The target is an archaeal plasmid stabilization system protein.

Target sequence: MSYTVIVLPKAEKHLIKLDQRAFDKIYEHIEELRNNPYNPRPNADIKKLRGFKSPPMYRLRIGKQRLEYFVDESDKTIYIADAFMRSGESDYR

Starting nanobody, numbered sequentially along the chain: DVQLVESGGGLVQPGGSLRLSCAASGFPVNYFGMGWFRQAPGKEREFIGTISRKDGTTWYAVSEKGRFTISRDNSKNTLYLQMNSLRPEDTAVYYCAREKLSIFAEITYYWGQGTLVTVSS

All structures and mutational effects described here come from computational prediction, not from measurement.

The first mutant combines K54R in the binder's CDR2 with I103F and A105P in CDR3. Lys54 forms a salt bridge with target Glu28, and Ala105 grazes target Thr4 and Val5. Ile103 pairs its backbone with target Val5 and rests against Tyr27, Ile30, Glu31 and Arg34 on the target's helix. The variant is predicted to preserve affinity, so the starting design remains the incumbent, the best so far. Arg54 and Phe103 keep the old contacts, while small gains and losses nearby may cancel out.

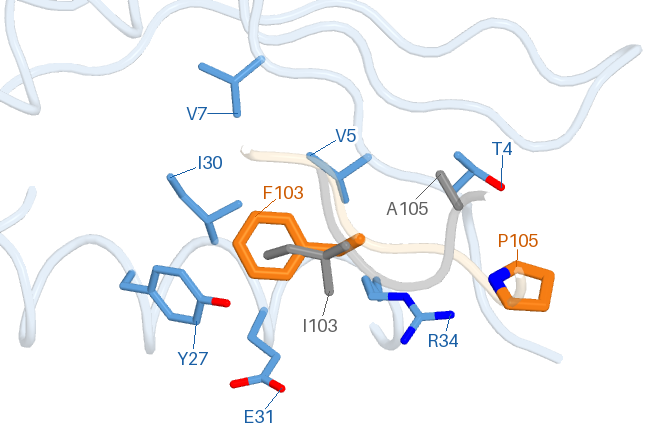
I103F and A105P near target Thr4, Val5, Tyr27 and Arg34, with old side chains gray, new ones orange and target residues blue. Here and below, any dashes link polar atoms that lie close in one sampled model; the text counts only contacts that most of the models share.

F104G removes a CDR3 ring that leans on target Arg34. In the model, this variant looks like a far better binder than the incumbent, and it takes over. The Gly104 backbone hydrogen-bonds to target Thr4, although binder Ile103 loses its packing against target Val5. Shedding the side chain probably lets the loop settle along the target's strand.

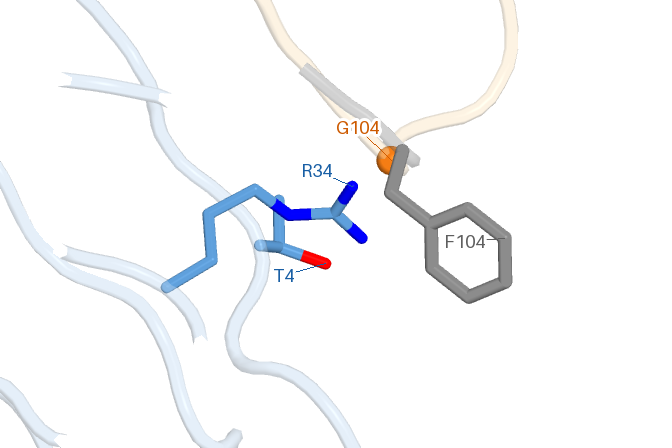
F104G with target Thr4 and Arg34.

R53M replaces a CDR2 arginine that forms a salt bridge with target Asp24 and lies against target Tyr27. It leaves the predicted hold on the target looser than the incumbent's. Met53 touches target Phe23 and Tyr27, but this nonpolar contact apparently cannot make up for the lost charge pair.

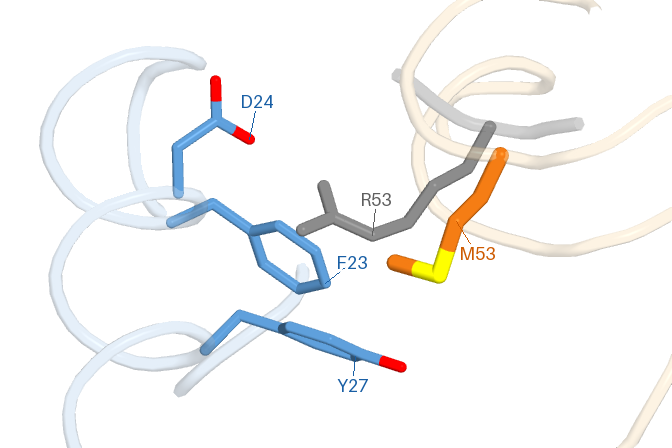
R53M with target Phe23, Asp24 and Tyr27.

Next, K54R and I103F come together with G104N. In the incumbent, Lys54 only skims target Asp24 and Glu28, Ile103 lies against the target's helix, and Gly104 bonds to target Thr4. According to the model, the combination decreases binding. Arg54 meets target Asp24, Phe103 adds packing with target Val5, and Asn104 keeps the backbone bond while reaching target Arg34. Binder Ser102, however, loses target Ile6. Suspicion falls on G104N, since the other two appeared in a neutral mutant, but it is not tested alone.

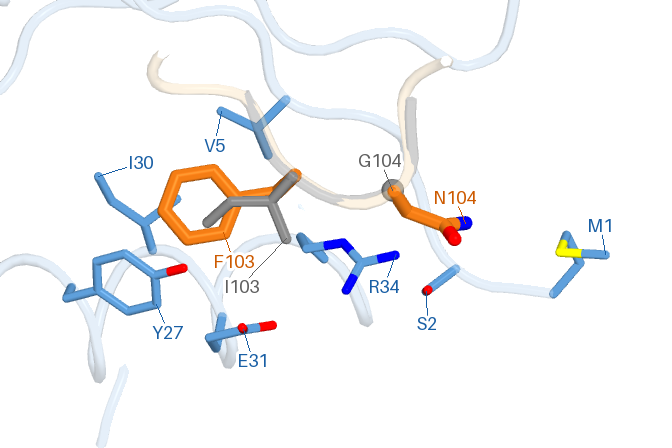
I103F and G104N with target residues including Val5, Tyr27, Glu31 and Arg34.

G26L and L101F alter CDR1 and CDR3 together. Gly26 is at the fringe of target Ile16, while Leu101 pairs its backbone with target Val7 and touches both that residue and Glu12. The binder bearing both is predicted to stick far better than the incumbent, and it is carried forward. Leu26 stays peripheral, whereas Phe101 keeps the leucine's contacts and adds target Leu15, Phe23 and Tyr27. Binder Phe32 also reaches target Phe23. The new ring plausibly fills a hydrophobic pocket between strand and helices, though this mutant cannot apportion the credit.

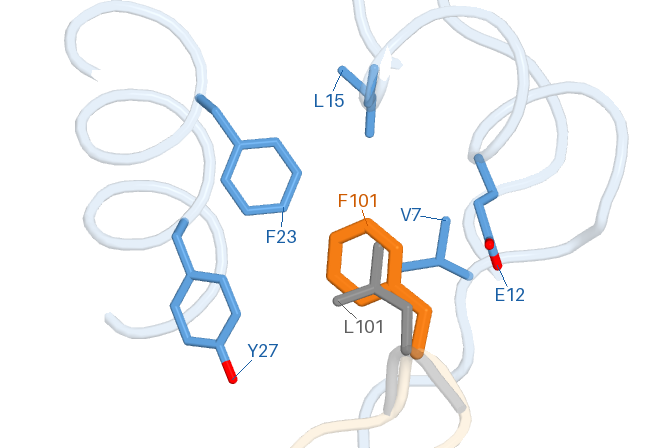
L101F with target Val7, Glu12, Leu15, Phe23 and Tyr27.

P28I, Y31L and A105T follow. Pro28 and Ala105 just brush target Ile16 and Thr4, respectively. Tyr31 nestles among target Ile16, Gln20 and Phe23 and hydrogen-bonds to the target backbone at Leu18, Asp19 and Gln20. The variant is computed to be affinity-lowering. Leu31 retains the packing but none of those bonds, and Thr105 meets target Thr4. Loss of the tyrosine hydroxyl is the likeliest cause, although the other mutations may contribute.

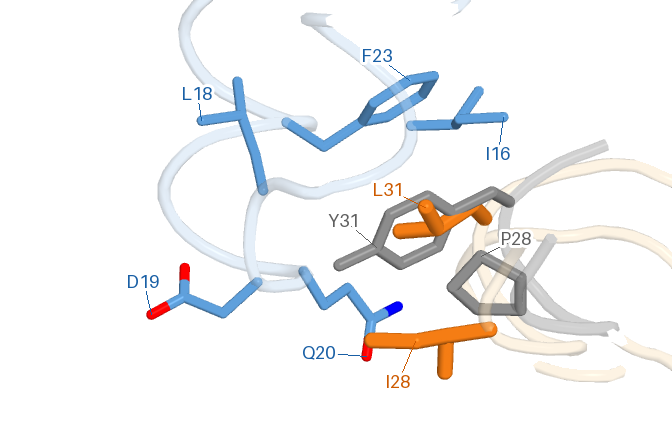
Y31L and P28I with target Ile16, Leu18, Asp19, Gln20 and Phe23.

On its own, I103F enlarges the side chain facing target Tyr27, Ile30, Glu31 and Arg34. The modelled variant looks like neither a better nor a worse binder than the incumbent, which keeps Ile103. The ring holds the same contacts and also presses on target Val5, while binder Gly104 loses its bond to target Thr4, perhaps an even trade.

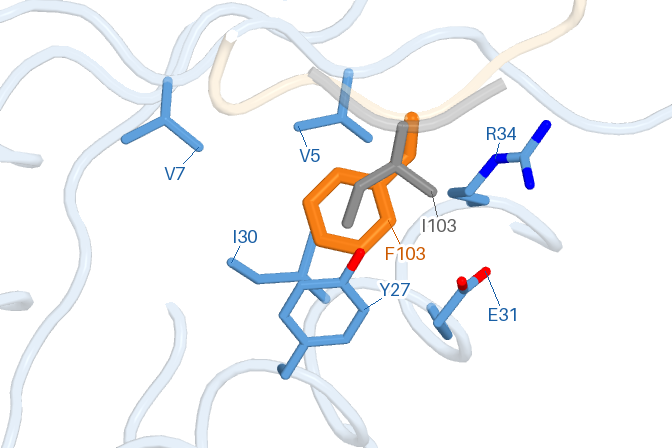
I103F with target Val5, Val7, Tyr27, Ile30, Glu31 and Arg34.

L26V shortens a side chain that hardly reaches target Ile16. It leaves the binder's predicted hold as it was and is not adopted. Val26 is just as marginal, which probably explains the indifference, even though neighboring binder Phe27 now rests on target Ile16.

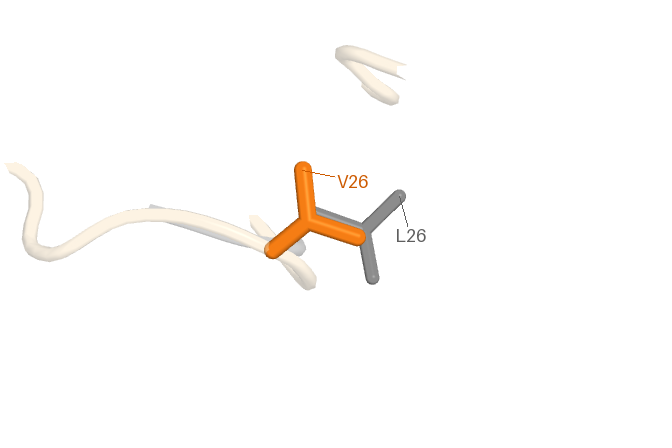
L26V, with no target residue close enough to be drawn.

F27V, R53Y and I103G change all three CDRs. In the incumbent, Phe27 grazes target Ile16, Arg53 engages target Asp24 and Tyr27, and Ile103 links the target's strand and helix. According to the model, these mutations decrease binding sharply. The binder can no longer be placed reliably, so there are no new contacts to read. Removing a salt bridge and a hydrophobic anchor at once may be too much, but the individual shares are unknown.

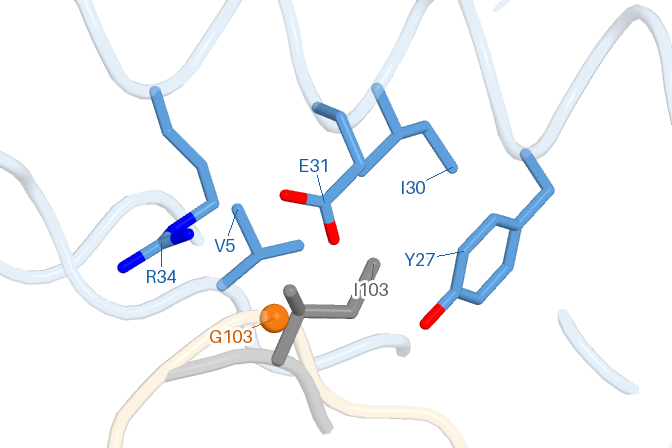
I103G with target Val5, Tyr27, Ile30, Glu31 and Arg34.

Another mutant carries L26Q, S102I and I107P. Leu26 skims target Ile16, Ser102 lies against target Ile6, and Ile107 has no consistent partner. This binder is expected to stick better than the incumbent, and it replaces it. The contacts are essentially unchanged and do not explain the gain. A β-branched Ile102 may suit the strand-like backbone and the nonpolar target Ile6, or Pro107 may stiffen the loop, but neither is tested separately.

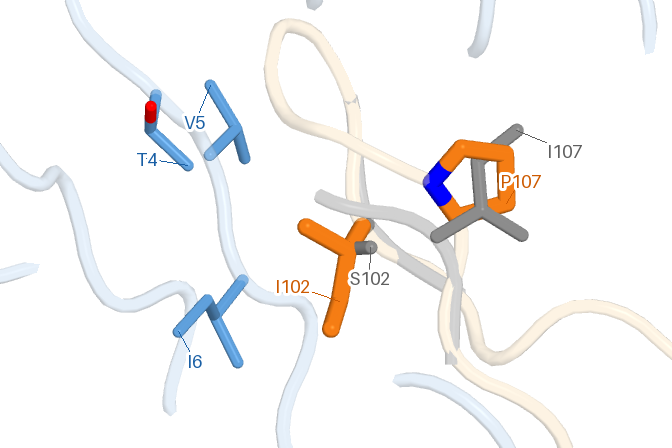
S102I and I107P with target Thr4, Val5 and Ile6.

G104Q and A105S change adjacent residues by target Thr4, which Gly104 binds through its backbone and Ala105 merely brushes. The variant is predicted to lower affinity. Gln104 touches that threonine without the hydrogen bond, Ser105 grazes target Arg34, and binder Phe32 loses target Glu12. A side chain at 104 may again be disturbing the loop, though A105S could share the blame.

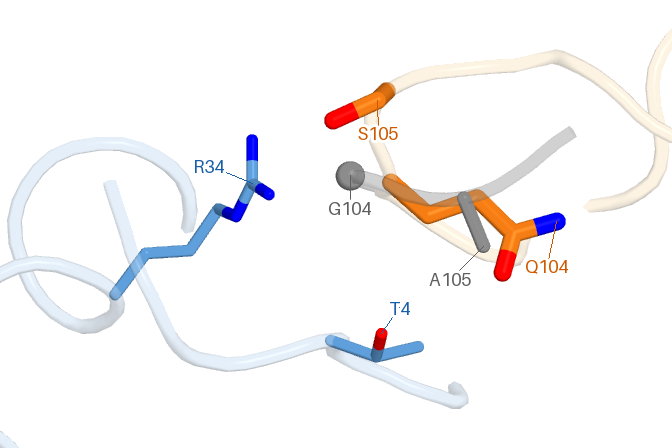
G104Q and A105S with target Thr4 and Arg34.

R98N replaces the CDR3 arginine that forms a salt bridge with target Glu12. In the prediction, this variant looks like a worse binder than the incumbent. Asn98 finds no lasting contact, and binder Phe32 also parts from the glutamate. A short, neutral amide presumably lacks both the reach and the charge this site calls for.

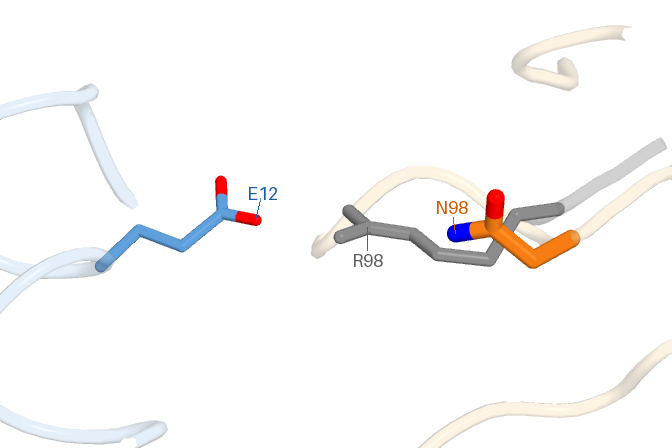
R98N with target Glu12.

G104R changes only the glycine whose backbone bonds to target Thr4. It leaves the computed hold on the target looser. Arg104 lies against the threonine, but the hydrogen bond is gone, as is the contact between binder Phe32 and target Glu12. Taken with the Phe, Asn and Gln variants, this suggests that the position needs glycine's small size or backbone freedom.

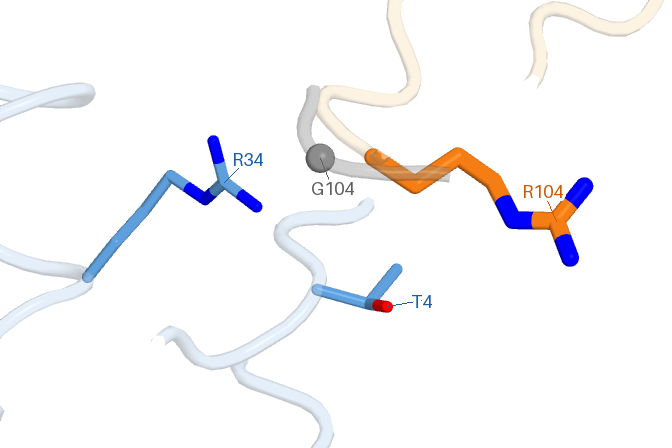
G104R with target Thr4 and Arg34.

Q26G and K54G strip two side chains: Gln26, at the edge of target Ile16, and Lys54, paired with target Glu28. The binder bearing them is predicted to stick about as well as the incumbent, which stays. Gly26 remains peripheral, and Gly54 gives up the salt bridge and only skims target Gln20. That bridge comes and goes between models, so it may be worth little.

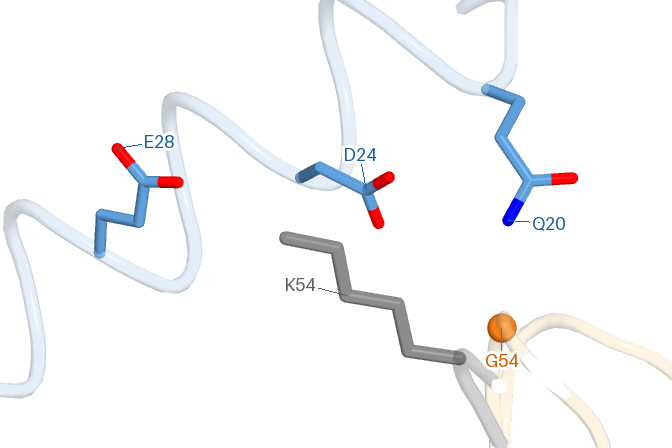
K54G with target Gln20, Asp24 and Glu28.

R53V puts a short, branched residue in place of the arginine that engages target Asp24 and Tyr27. According to the model, it decreases binding. Val53 makes no stable contact, and binder Lys54 loses its bridge to target Glu28. As with methionine, the missing charge opposite target Asp24 is the likely problem.

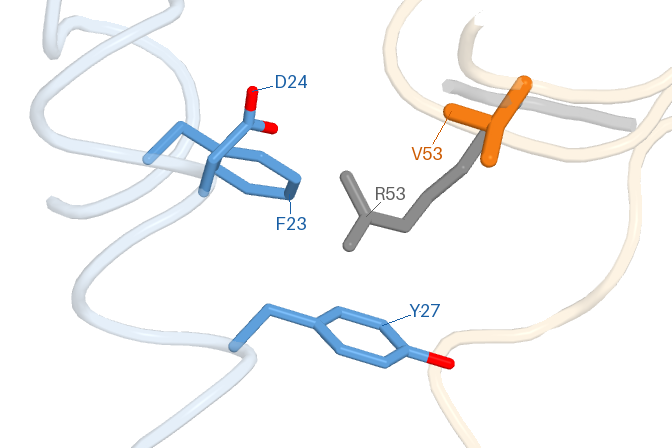
R53V with target Phe23, Asp24 and Tyr27.

F101L restores leucine where the ring sits among target Val7, Glu12, Leu15, Phe23 and Tyr27. The variant is computed to be affinity-lowering. Leu101 keeps the backbone pairing but contacts only target Val7 and Tyr27. Binder Phe32 and Lys54 also lose target Phe23 and Glu28, respectively. This isolates position 101 and supports the idea that the ring earns its place by filling the pocket.

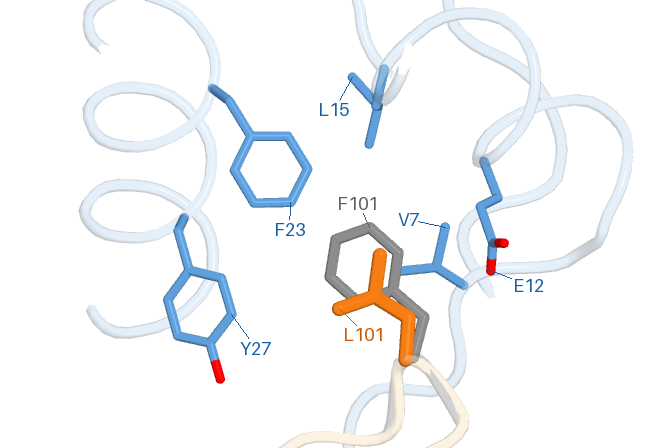
F101L with target Val7, Glu12, Leu15, Phe23 and Tyr27.

F27W enlarges a CDR1 aromatic that scarcely meets target Ile16. The modelled variant looks like neither a better nor a worse binder than the incumbent, and it is not kept. Trp27 does settle against that isoleucine, but the added contact at the rim seems to count for little.

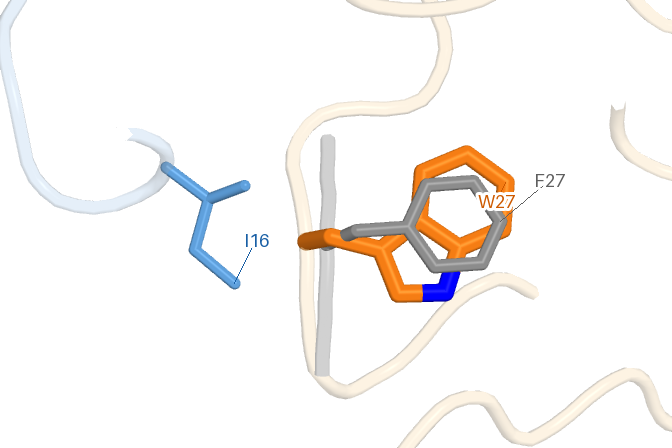
F27W with target Ile16.

P28L and I103T are made together. Pro28 brushes target Ile16, and Ile103 rests on target Tyr27, Ile30 and Arg34. The pair leaves the predicted hold looser than the incumbent's. Leu28 has no regular partner, and Thr103 keeps the backbone bond to target Val5 but, on the helix, reaches only Tyr27. Binder Phe101 picks up target Ile30, while binder Phe32 loses target Glu12. Threonine is probably too small and polar here, although a cost from P28L cannot be excluded.

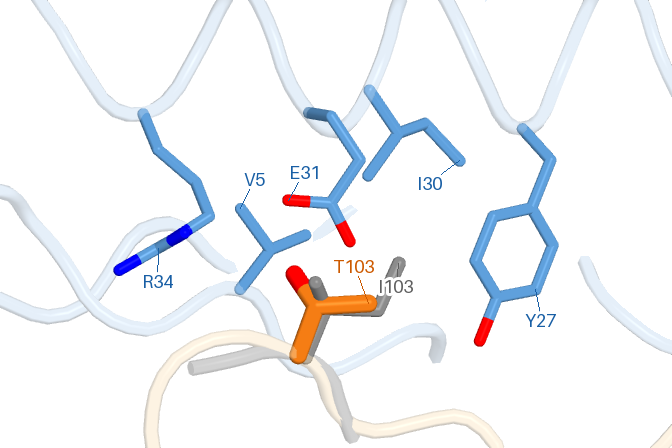
I103T with target Val5, Tyr27, Ile30, Glu31 and Arg34.

The best design in the series is therefore the one produced by L26Q, S102I and I107P. It differs from the start by G26Q, L101F, S102I, F104G and I107P, and it is predicted to bind far better, with a confidently modelled interface.

Its sequence: DVQLVESGGGLVQPGGSLRLSCAASQFPVNYFGMGWFRQAPGKEREFIGTISRKDGTTWYAVSEKGRFTISRDNSKNTLYLQMNSLRPEDTAVYYCAREKFIIGAEPTYYWGQGTLVTVSS

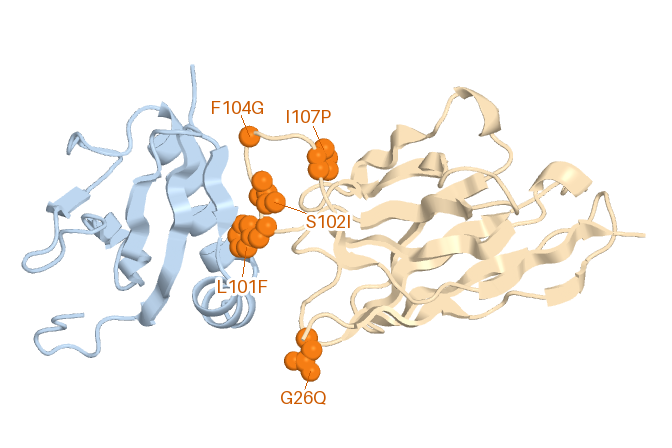
The whole final complex, with the target pale blue, the binder pale orange and side chains that differ from the start as orange spheres.

Against this target, the predictions favor a CDR3 that runs along the target's Thr4–Val7 strand, making backbone hydrogen bonds from binder positions 101, 103 and 104. They prefer phenylalanine to leucine at 101, a substantial hydrophobic residue such as isoleucine or phenylalanine at 103, and glycine at 104. Ile102 and Pro107 are supported only as part of a group.

Around that core, they favor binder Arg53 and Arg98 opposite target Asp24 and Glu12, and probably Tyr31 for its bonds to the target backbone at Leu18–Gln20. Binder Asn30 and Phe32 also contact the target but are never varied. Binder positions 26, 27 and 54 tolerate some change, with no demonstrated benefit. The changes to avoid are neutralizing either arginine, shrinking the ring at 101, adding a side chain at 104 and, judging from combined mutants, replacing Tyr31 with leucine or making 103 small or polar.